The target is a marine metagenome protein containing the Fe(2+) 2OG dioxygenase domain of a prolyl 4-hydroxylase alpha subunit. Its binding site is a mostly helical surface, with hydrophobic side chains bordered by charged ones.

Target sequence: MKLKPDATIKIIDNWLDADLIDHLSEKFLYHYPHRFVEKSINTKPIMYSYDFNPGDTLMDFLSRKVQSQITSKHTLTFTRIYFNVAHPGMNGMFHVDSKDPNAGPSIMLMVTPKGKGGEFYYRPDPHDHLCTEKVEYEQNRLLIFDAHLEHYGASFKDTPRITLVFKTYVESK

Starting 68-residue minibinder: MKRAINRAVMRLIIGNGDDALEVTVEEAVELKREVAELFGEDYPPTDEDIEEFEEEFEEEKEELEEAR

Structure prediction before any mutation:
């Protein structure tokens, strides 16, 4: 079942303990293998990623924290947890995360320190491509948005941009 | 530092409100080990570190339950 929220983005700043987010930033950048990701046959490669295995203890607790902050009668299943790495020049392109009507919200944590640029761009009205809005990048900022929201992330001009993403599916109670 | 690790771990667990009451000691210790590894100090935690953490965790759960 699809949640029918406003086309707005819920923003939670300082989501994690400050020391924890800094250690995550260093770990994700230097200590995990990054896989090359290509999104479509008509686009350039846009970033690197790492997918967490089911049963990762820290990601499980982060998922529980996320779920506690979504005021819904529905329980969420976390179907994929991964982080993206965008180096300078690896801008994203407008896309939706899912076309599945039962997709739950998408959740994004901005992990690395703020560089130059790196905004999250979105189109609040799917029928008006001229209206583009943005959310500034801030380290330790959580965004919660509808999986059908058209959006993309701009790379930083100067440093790597790492975001941790949670994809969800809505279960009936 | 041990205090920073325990604080980060406790904030993750207790910040879930009533769901925190369902976290077992084994799960909490597992999280502590992973967070300690991330911090890169005091890893692996000693038996004494684990015992002190377990006491703190049970105290925090009691406080959470009393606040219900």
């Amino acid at each position: 079942m699809k949640l029918k929220p406003d086309a707005t983005i819920k923003i939670i700043d300082n989501w994690l303990d400050a020391d924890l987010i800094d250690h995550l930033s260093e770990k994700f950048l230097y200590h995990y293998p990054h896989r090359f990701v290509e999104k479509s046959i008509n686009t350039k490669p846009i970033m690197y990623s790492y997918d967490f295995n089911p049963g990762d203890t820290l990601m499980d607790f982060l998922s529980r924290k996320v779920q506690s902050q979504i005021t819904s009668k529905h329980t969420l299943t976390f179907t994929r947890i991964y982080f993206n790495v965008a180096h300078p020049g690896m801008n994203g392109m407008f896309h939706v995360d899912s076309k599945d009507p039962n997709a739950g919200p998408s959740i994004m944590l901005m992990v690395t320190p703020k560089g130059k640029g790196g905004e999250f761009y979105y189109r609040p009205d799917p029928h008006d491509h001229l209206c583009t809005e943005k959310v500034e990048y801030e380290q330790n900022r959580l965004l919660i948005f509808d999986a059908h929201l058209e959006h993309y992330g701009a790379s930083f001009k100067d440093t790597p941009r790492i975001t941790l993403v949670f994809k969800t599916y809505v279960e009936s109670k | 530092m041990k205090r920073a690790i325990n604080r980060a771990v406790m904030r993750l667990i207790i910040g879930n409100g009533d769901d925190a009451l369902e976290v077992t000691v084994e799960e909490a210790v597992e999280l502590k080990r992973e967070v300690a590894e991330l911090f890169g100090e005091d890893y692996p935690p000693t038996d004494e570190d684990i015992e002190e953490f377990e006491e703190e965790f049970e105290e925090e759960k009691e406080e959470l339950e009393e606040a219900r």

The binder's first and third helices face a patch formed by the target's L20, L24, L58 and F61, with the target's D17, D19, D56 and R64 around it. All structures and effects on binding here are computed, not measured. Each variant is built on and compared with the parent, the best design so far.

Problem: What does L31N, in the binder's third helix, do to the starting design?

Solution: It causes a large predicted loss. The parent's L31 rests against the target's T57, L58 and F61, whereas the variant has no reliable placement on the target. Asparagine is similar in size but polar, and probably suits this greasy spot poorly.

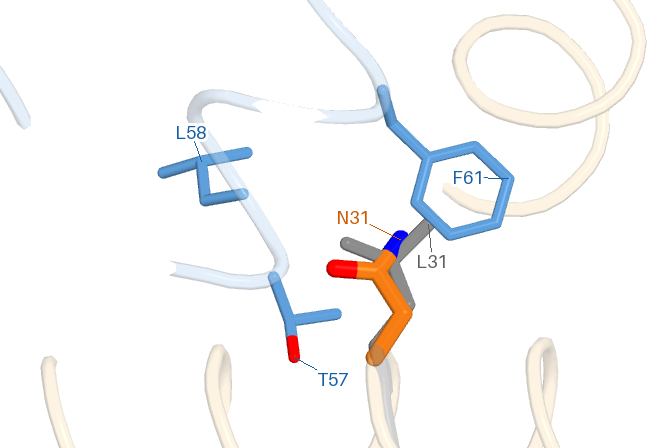
L31N overlaid on the parent's pose near target T57, L58 and F61, with the old side chain gray, the new one orange and target residues blue. Here and below, any dashes link polar atoms that lie close in one sampled model; only those that persist from model to model count as bonds in the text.

Problem: How does L31Y fare at the same position?

Solution: Predicted affinity is far lower, and the binding pose becomes uncertain. Tyrosine offers plenty of nonpolar surface, but its rigid ring and hydroxyl may not fit where leucine meets the target's L58 and F61.

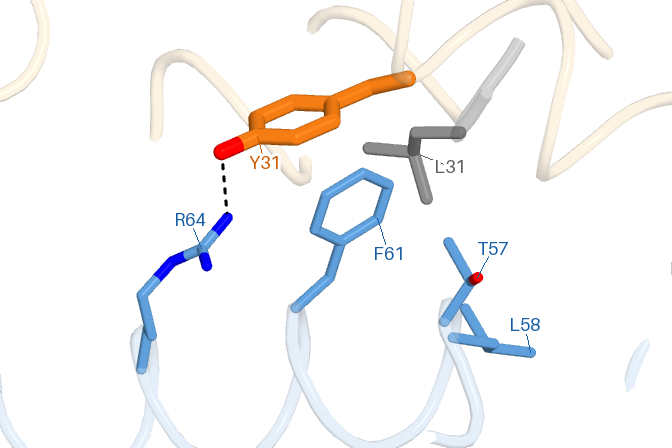
L31Y with target T57, L58, F61 and R64.

Problem: What follows from E27R+F39E, both in the third helix?

Solution: The variant ranks far worse and has no dependable pose. In the parent, E27 forms a salt bridge with the target's R64, and F39 lies against the target's D19, L20 and H23. The edits would put a positive charge beside R64 and swap an aromatic ring for a negative charge near D19. Either could be responsible.

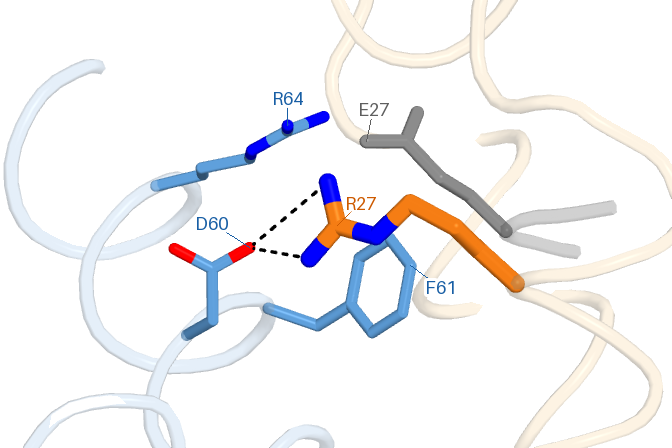
E27R with target D60, F61 and R64.

Problem: What is the effect of L12W, in the first helix?

Solution: The modelled interaction gets much weaker. The binder's L12 touches the target's L20, but with tryptophan no convincing complex emerges. The new side chain is still hydrophobic, so its shape is a likelier obstacle than its chemistry.

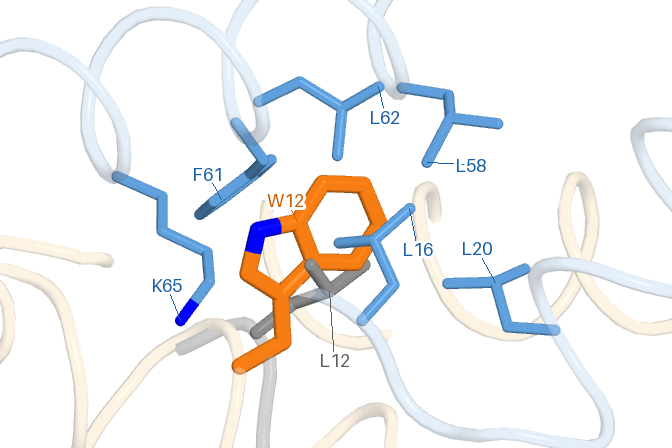
L12W overlaid on the parent's pose, with target L16, L20, L58, F61, L62 and K65.

Problem: How does E34R+L38I, in the third helix, compare with the parent?

Solution: It gives a clear predicted gain. The binder's E34 sits close to the target's D56, a like charge, while touching L58 and hydrogen bonding to its backbone. R34 gives up that bond but stays against L58, forms a salt bridge with D56 and hydrogen bonds to the target's Y32. I38 keeps leucine's contacts with the target's H23, L24 and K27 and also reaches L58.

Turning repulsion into attraction is a plausible cause, although neither edit is tested alone. Both are carried forward in the new parent.

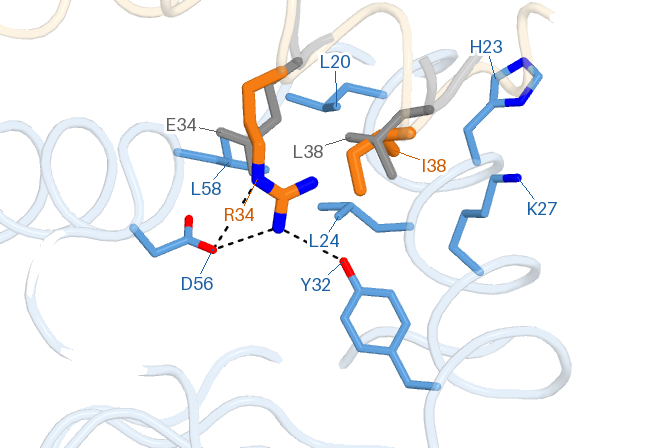
E34R+L38I with target L20, H23, L24, K27, Y32, D56 and L58.

Problem: What happens with N16T, in the first helix?

Solution: Predicted affinity is essentially unchanged. In this parent, N16 only grazes the target's F61, R64 and K65, and the shorter threonine makes no lasting contact, which suggests that little depends on this side chain.

Other contacts shift without a net effect. The binder's A8 picks up the target's L20, L12 moves from L20 to L62, and L31 leaves T57. The binder's R11 trades its salt bridge with the target's D17 for a hydrogen bond to the backbone of target N14. The parent keeps N16.

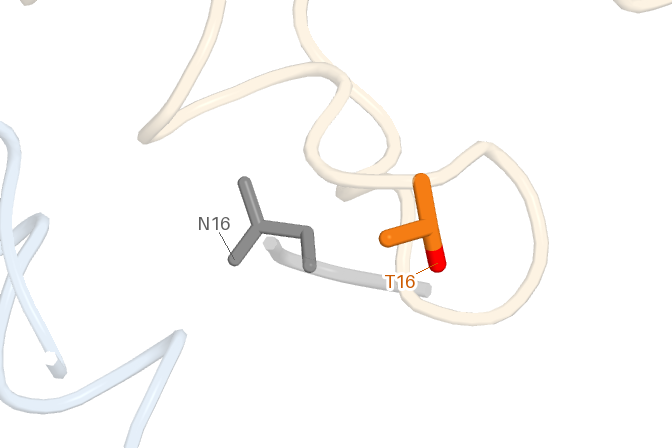
N16T with the parent overlaid on the variant's pose, and no target residue near enough to draw.

Problem: What does L12I do in the first helix?

Solution: The variant is predicted to bind far more weakly, with no well-defined pose. Isoleucine matches leucine in size but branches nearer the backbone, which could disturb the helix or its contact with the target's L20. Together with L12W, this suggests that hydrophobicity alone is not enough here.

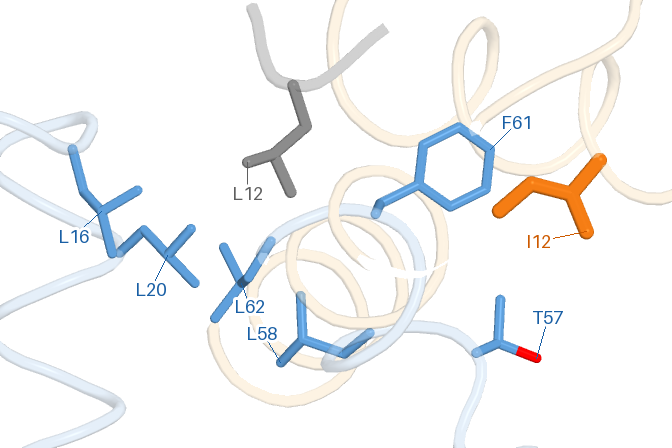
L12I overlaid on the parent's pose, with target L16, L20, T57, L58, F61 and L62.

Problem: Where does R7M+A8K, also in the first helix, rank?

Solution: It ranks far worse, and its placement is unresolved. The parent's R7 forms salt bridges with the target's D17 and D19, and A8 sits against D17. Methionine cannot make those bridges. Lysine restores a positive charge next door, but may be too long for the space alanine occupies. The two effects cannot be separated.

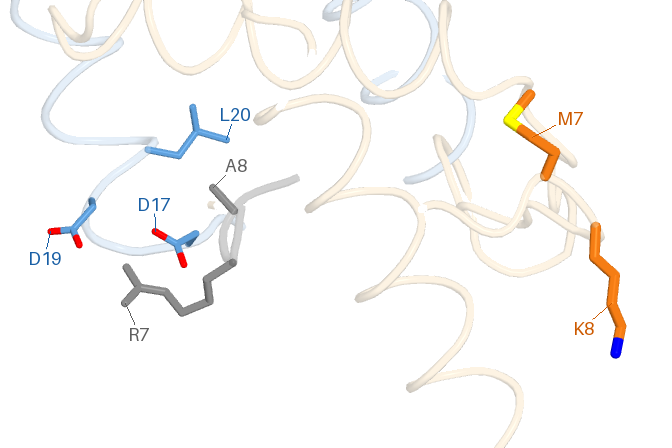
R7M+A8K overlaid on the parent's pose, with target D17, D19 and L20.

Problem: How does L31N behave now that the parent carries R34 and I38?

Solution: Again there is a large predicted loss and no trustworthy pose. The newer residues apparently cannot make up for replacing leucine with an amide against the target's T57, L58 and F61.

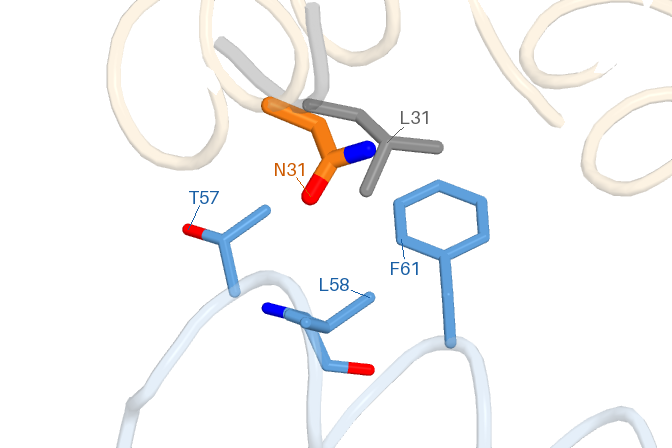
L31N overlaid on the current parent's pose, with target T57, L58 and F61.

Problem: What comes of R11E+F39I, in the first and third helices?

Solution: Predicted affinity is much lower, and the model cannot place the binder with confidence. The parent's R11 makes a salt bridge with the target's D17, which glutamate would repel. F39 covers the target's D19, L20 and H23, and its backbone hydrogen bonds to H23. The smaller isoleucine may cover that surface less well, but either edit could account for the result.

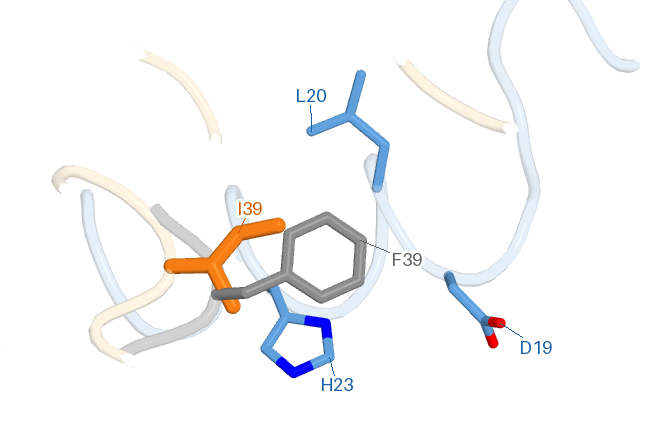
F39I with target D19, L20 and H23.

Problem: What does D19L, in the binder's second helix, change?

Solution: The modelled interaction becomes far weaker, with no settled pose. The binder's D19 has no persistent contact with the target, so the contacts do not explain this. An effect on the binder's own fold is possible.

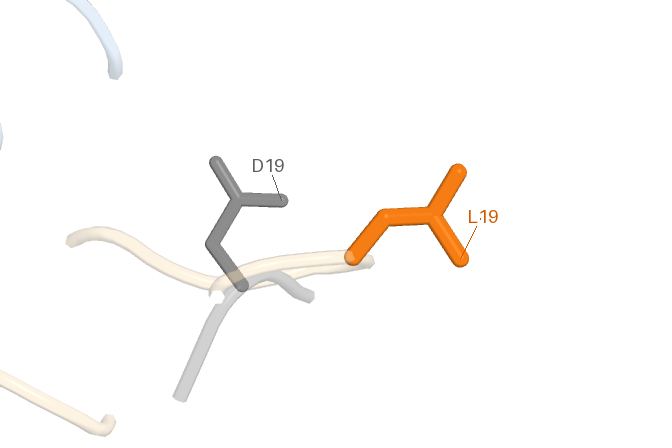
D19L overlaid on the parent's pose, with no target residue near enough to draw.

Problem: How does L31K fare in the third helix?

Solution: This variant is predicted to bind much more weakly and lacks a credible pose. Lysine would bring a charge to where leucine meets the target's T57, L58 and F61. Like asparagine and tyrosine, it probably fails to reproduce a compact, nonpolar fit.

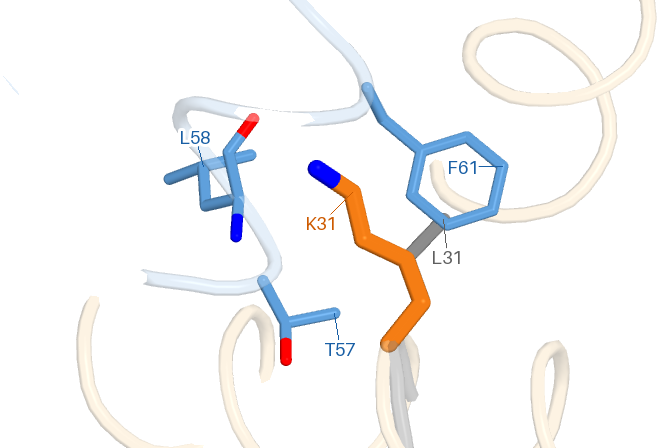
L31K overlaid on the parent's pose, with target T57, L58 and F61.

Problem: What is the effect of V35I, one turn further along that helix?

Solution: The result is a large predicted loss, with the pose left in doubt. The binder's V35 only brushes the target's L20 and L58. An extra methylene might crowd the interface or the binder's core, but such light contacts offer no firm explanation.

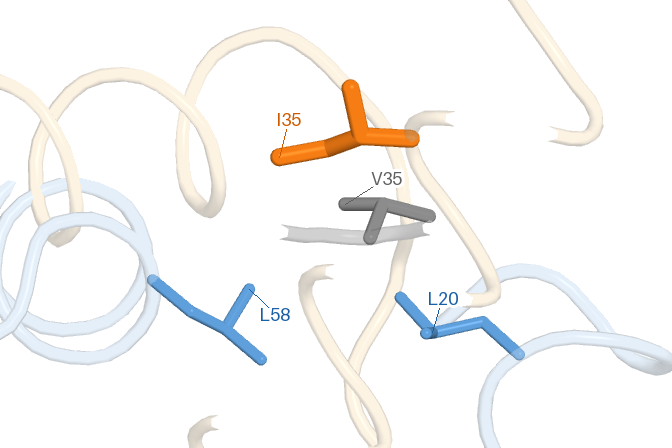
V35I overlaid on the parent's pose, with target L20 and L58.

Problem: How does E30K, in the third helix, compare?

Solution: Predicted affinity is clearly higher. Both glutamate and lysine lie against the target's T57, and the binder's R34 now touches T57 too. No new salt bridge appears, but a positive charge may be more welcome near the target's D56. E30K joins the parent.

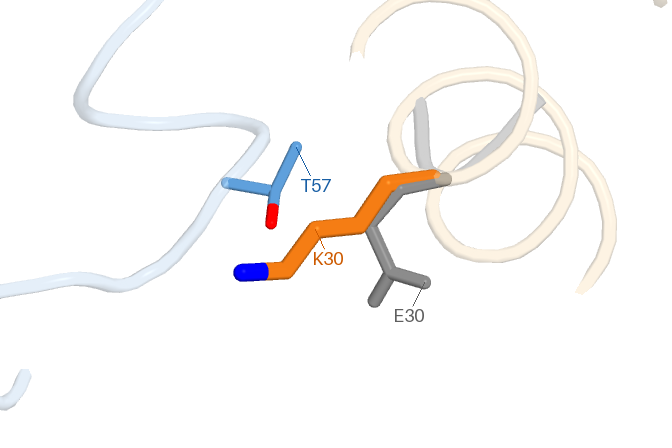
E30K with target T57.

Problem: What does L31V+I38L, both in the third helix, do to this parent?

Solution: It ranks far worse. V31 keeps the target's F61 but loses T57 and L58, while L38 keeps L24 and K27 but loses H23. Elsewhere, the binder's R34 leaves T57, L12 shifts from L20 to L62 and K65, and N16 meets K65. Valine may be too short to fill leucine's place, though the reversal at position 38 could also contribute. Neither edit is kept.

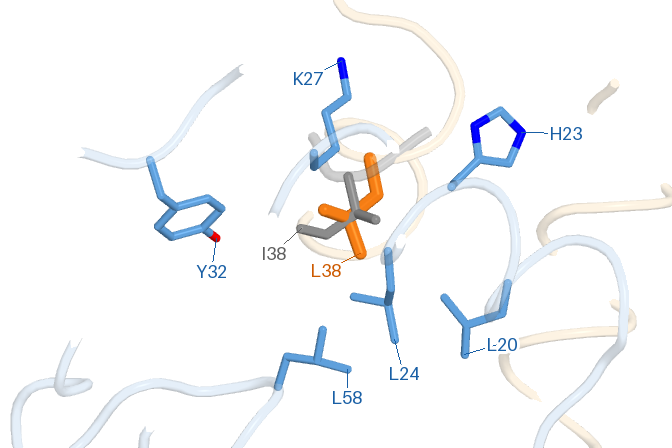
I38L with target L20, H23, L24, K27, Y32 and L58.

The best design is the starting sequence with E30K+E34R+L38I. It ranks far better than the start, and its interface is predicted with confidence.

Final sequence: MKRAINRAVMRLIIGNGDDALEVTVEEAVKLKRRVAEIFGEDYPPTDEDIEEFEEEFEEEKEELEEAR

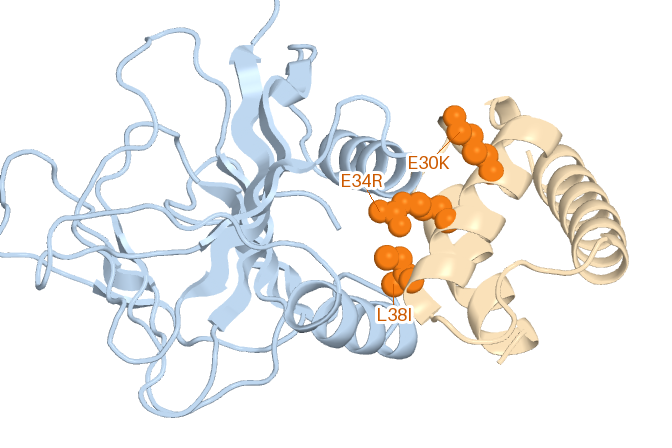
The final complex, with the target pale blue, the binder pale orange and the side chains that differ from the start as orange spheres.

Against this target, the predictions favor a closely fitted hydrophobic center. They prefer leucine at binder position 31, against the target's T57, L58 and F61, and at position 12, against L20. The best design also places I13 and V23 on the target's F61, I38 on H23, L24 and K27, and F39 on D19, L20 and H23.

Around that center, the predictions favor complementary charge: the binder's R7 and R11 by the target's D17 and D19, E27 opposite R64, R34 paired with D56, and K30 nearby. Apart from K30, the evidence for these charges, and for I38 and F39, comes from paired edits and modelled contacts. Position 16 tolerates threonine.

The models argue against polar, charged or bulky replacements for L31, and against like charges facing each other across the interface. They also warn against assuming that a conservative swap such as L12I or V35I is harmless, or that a residue without target contacts, such as the binder's D19, is free to change.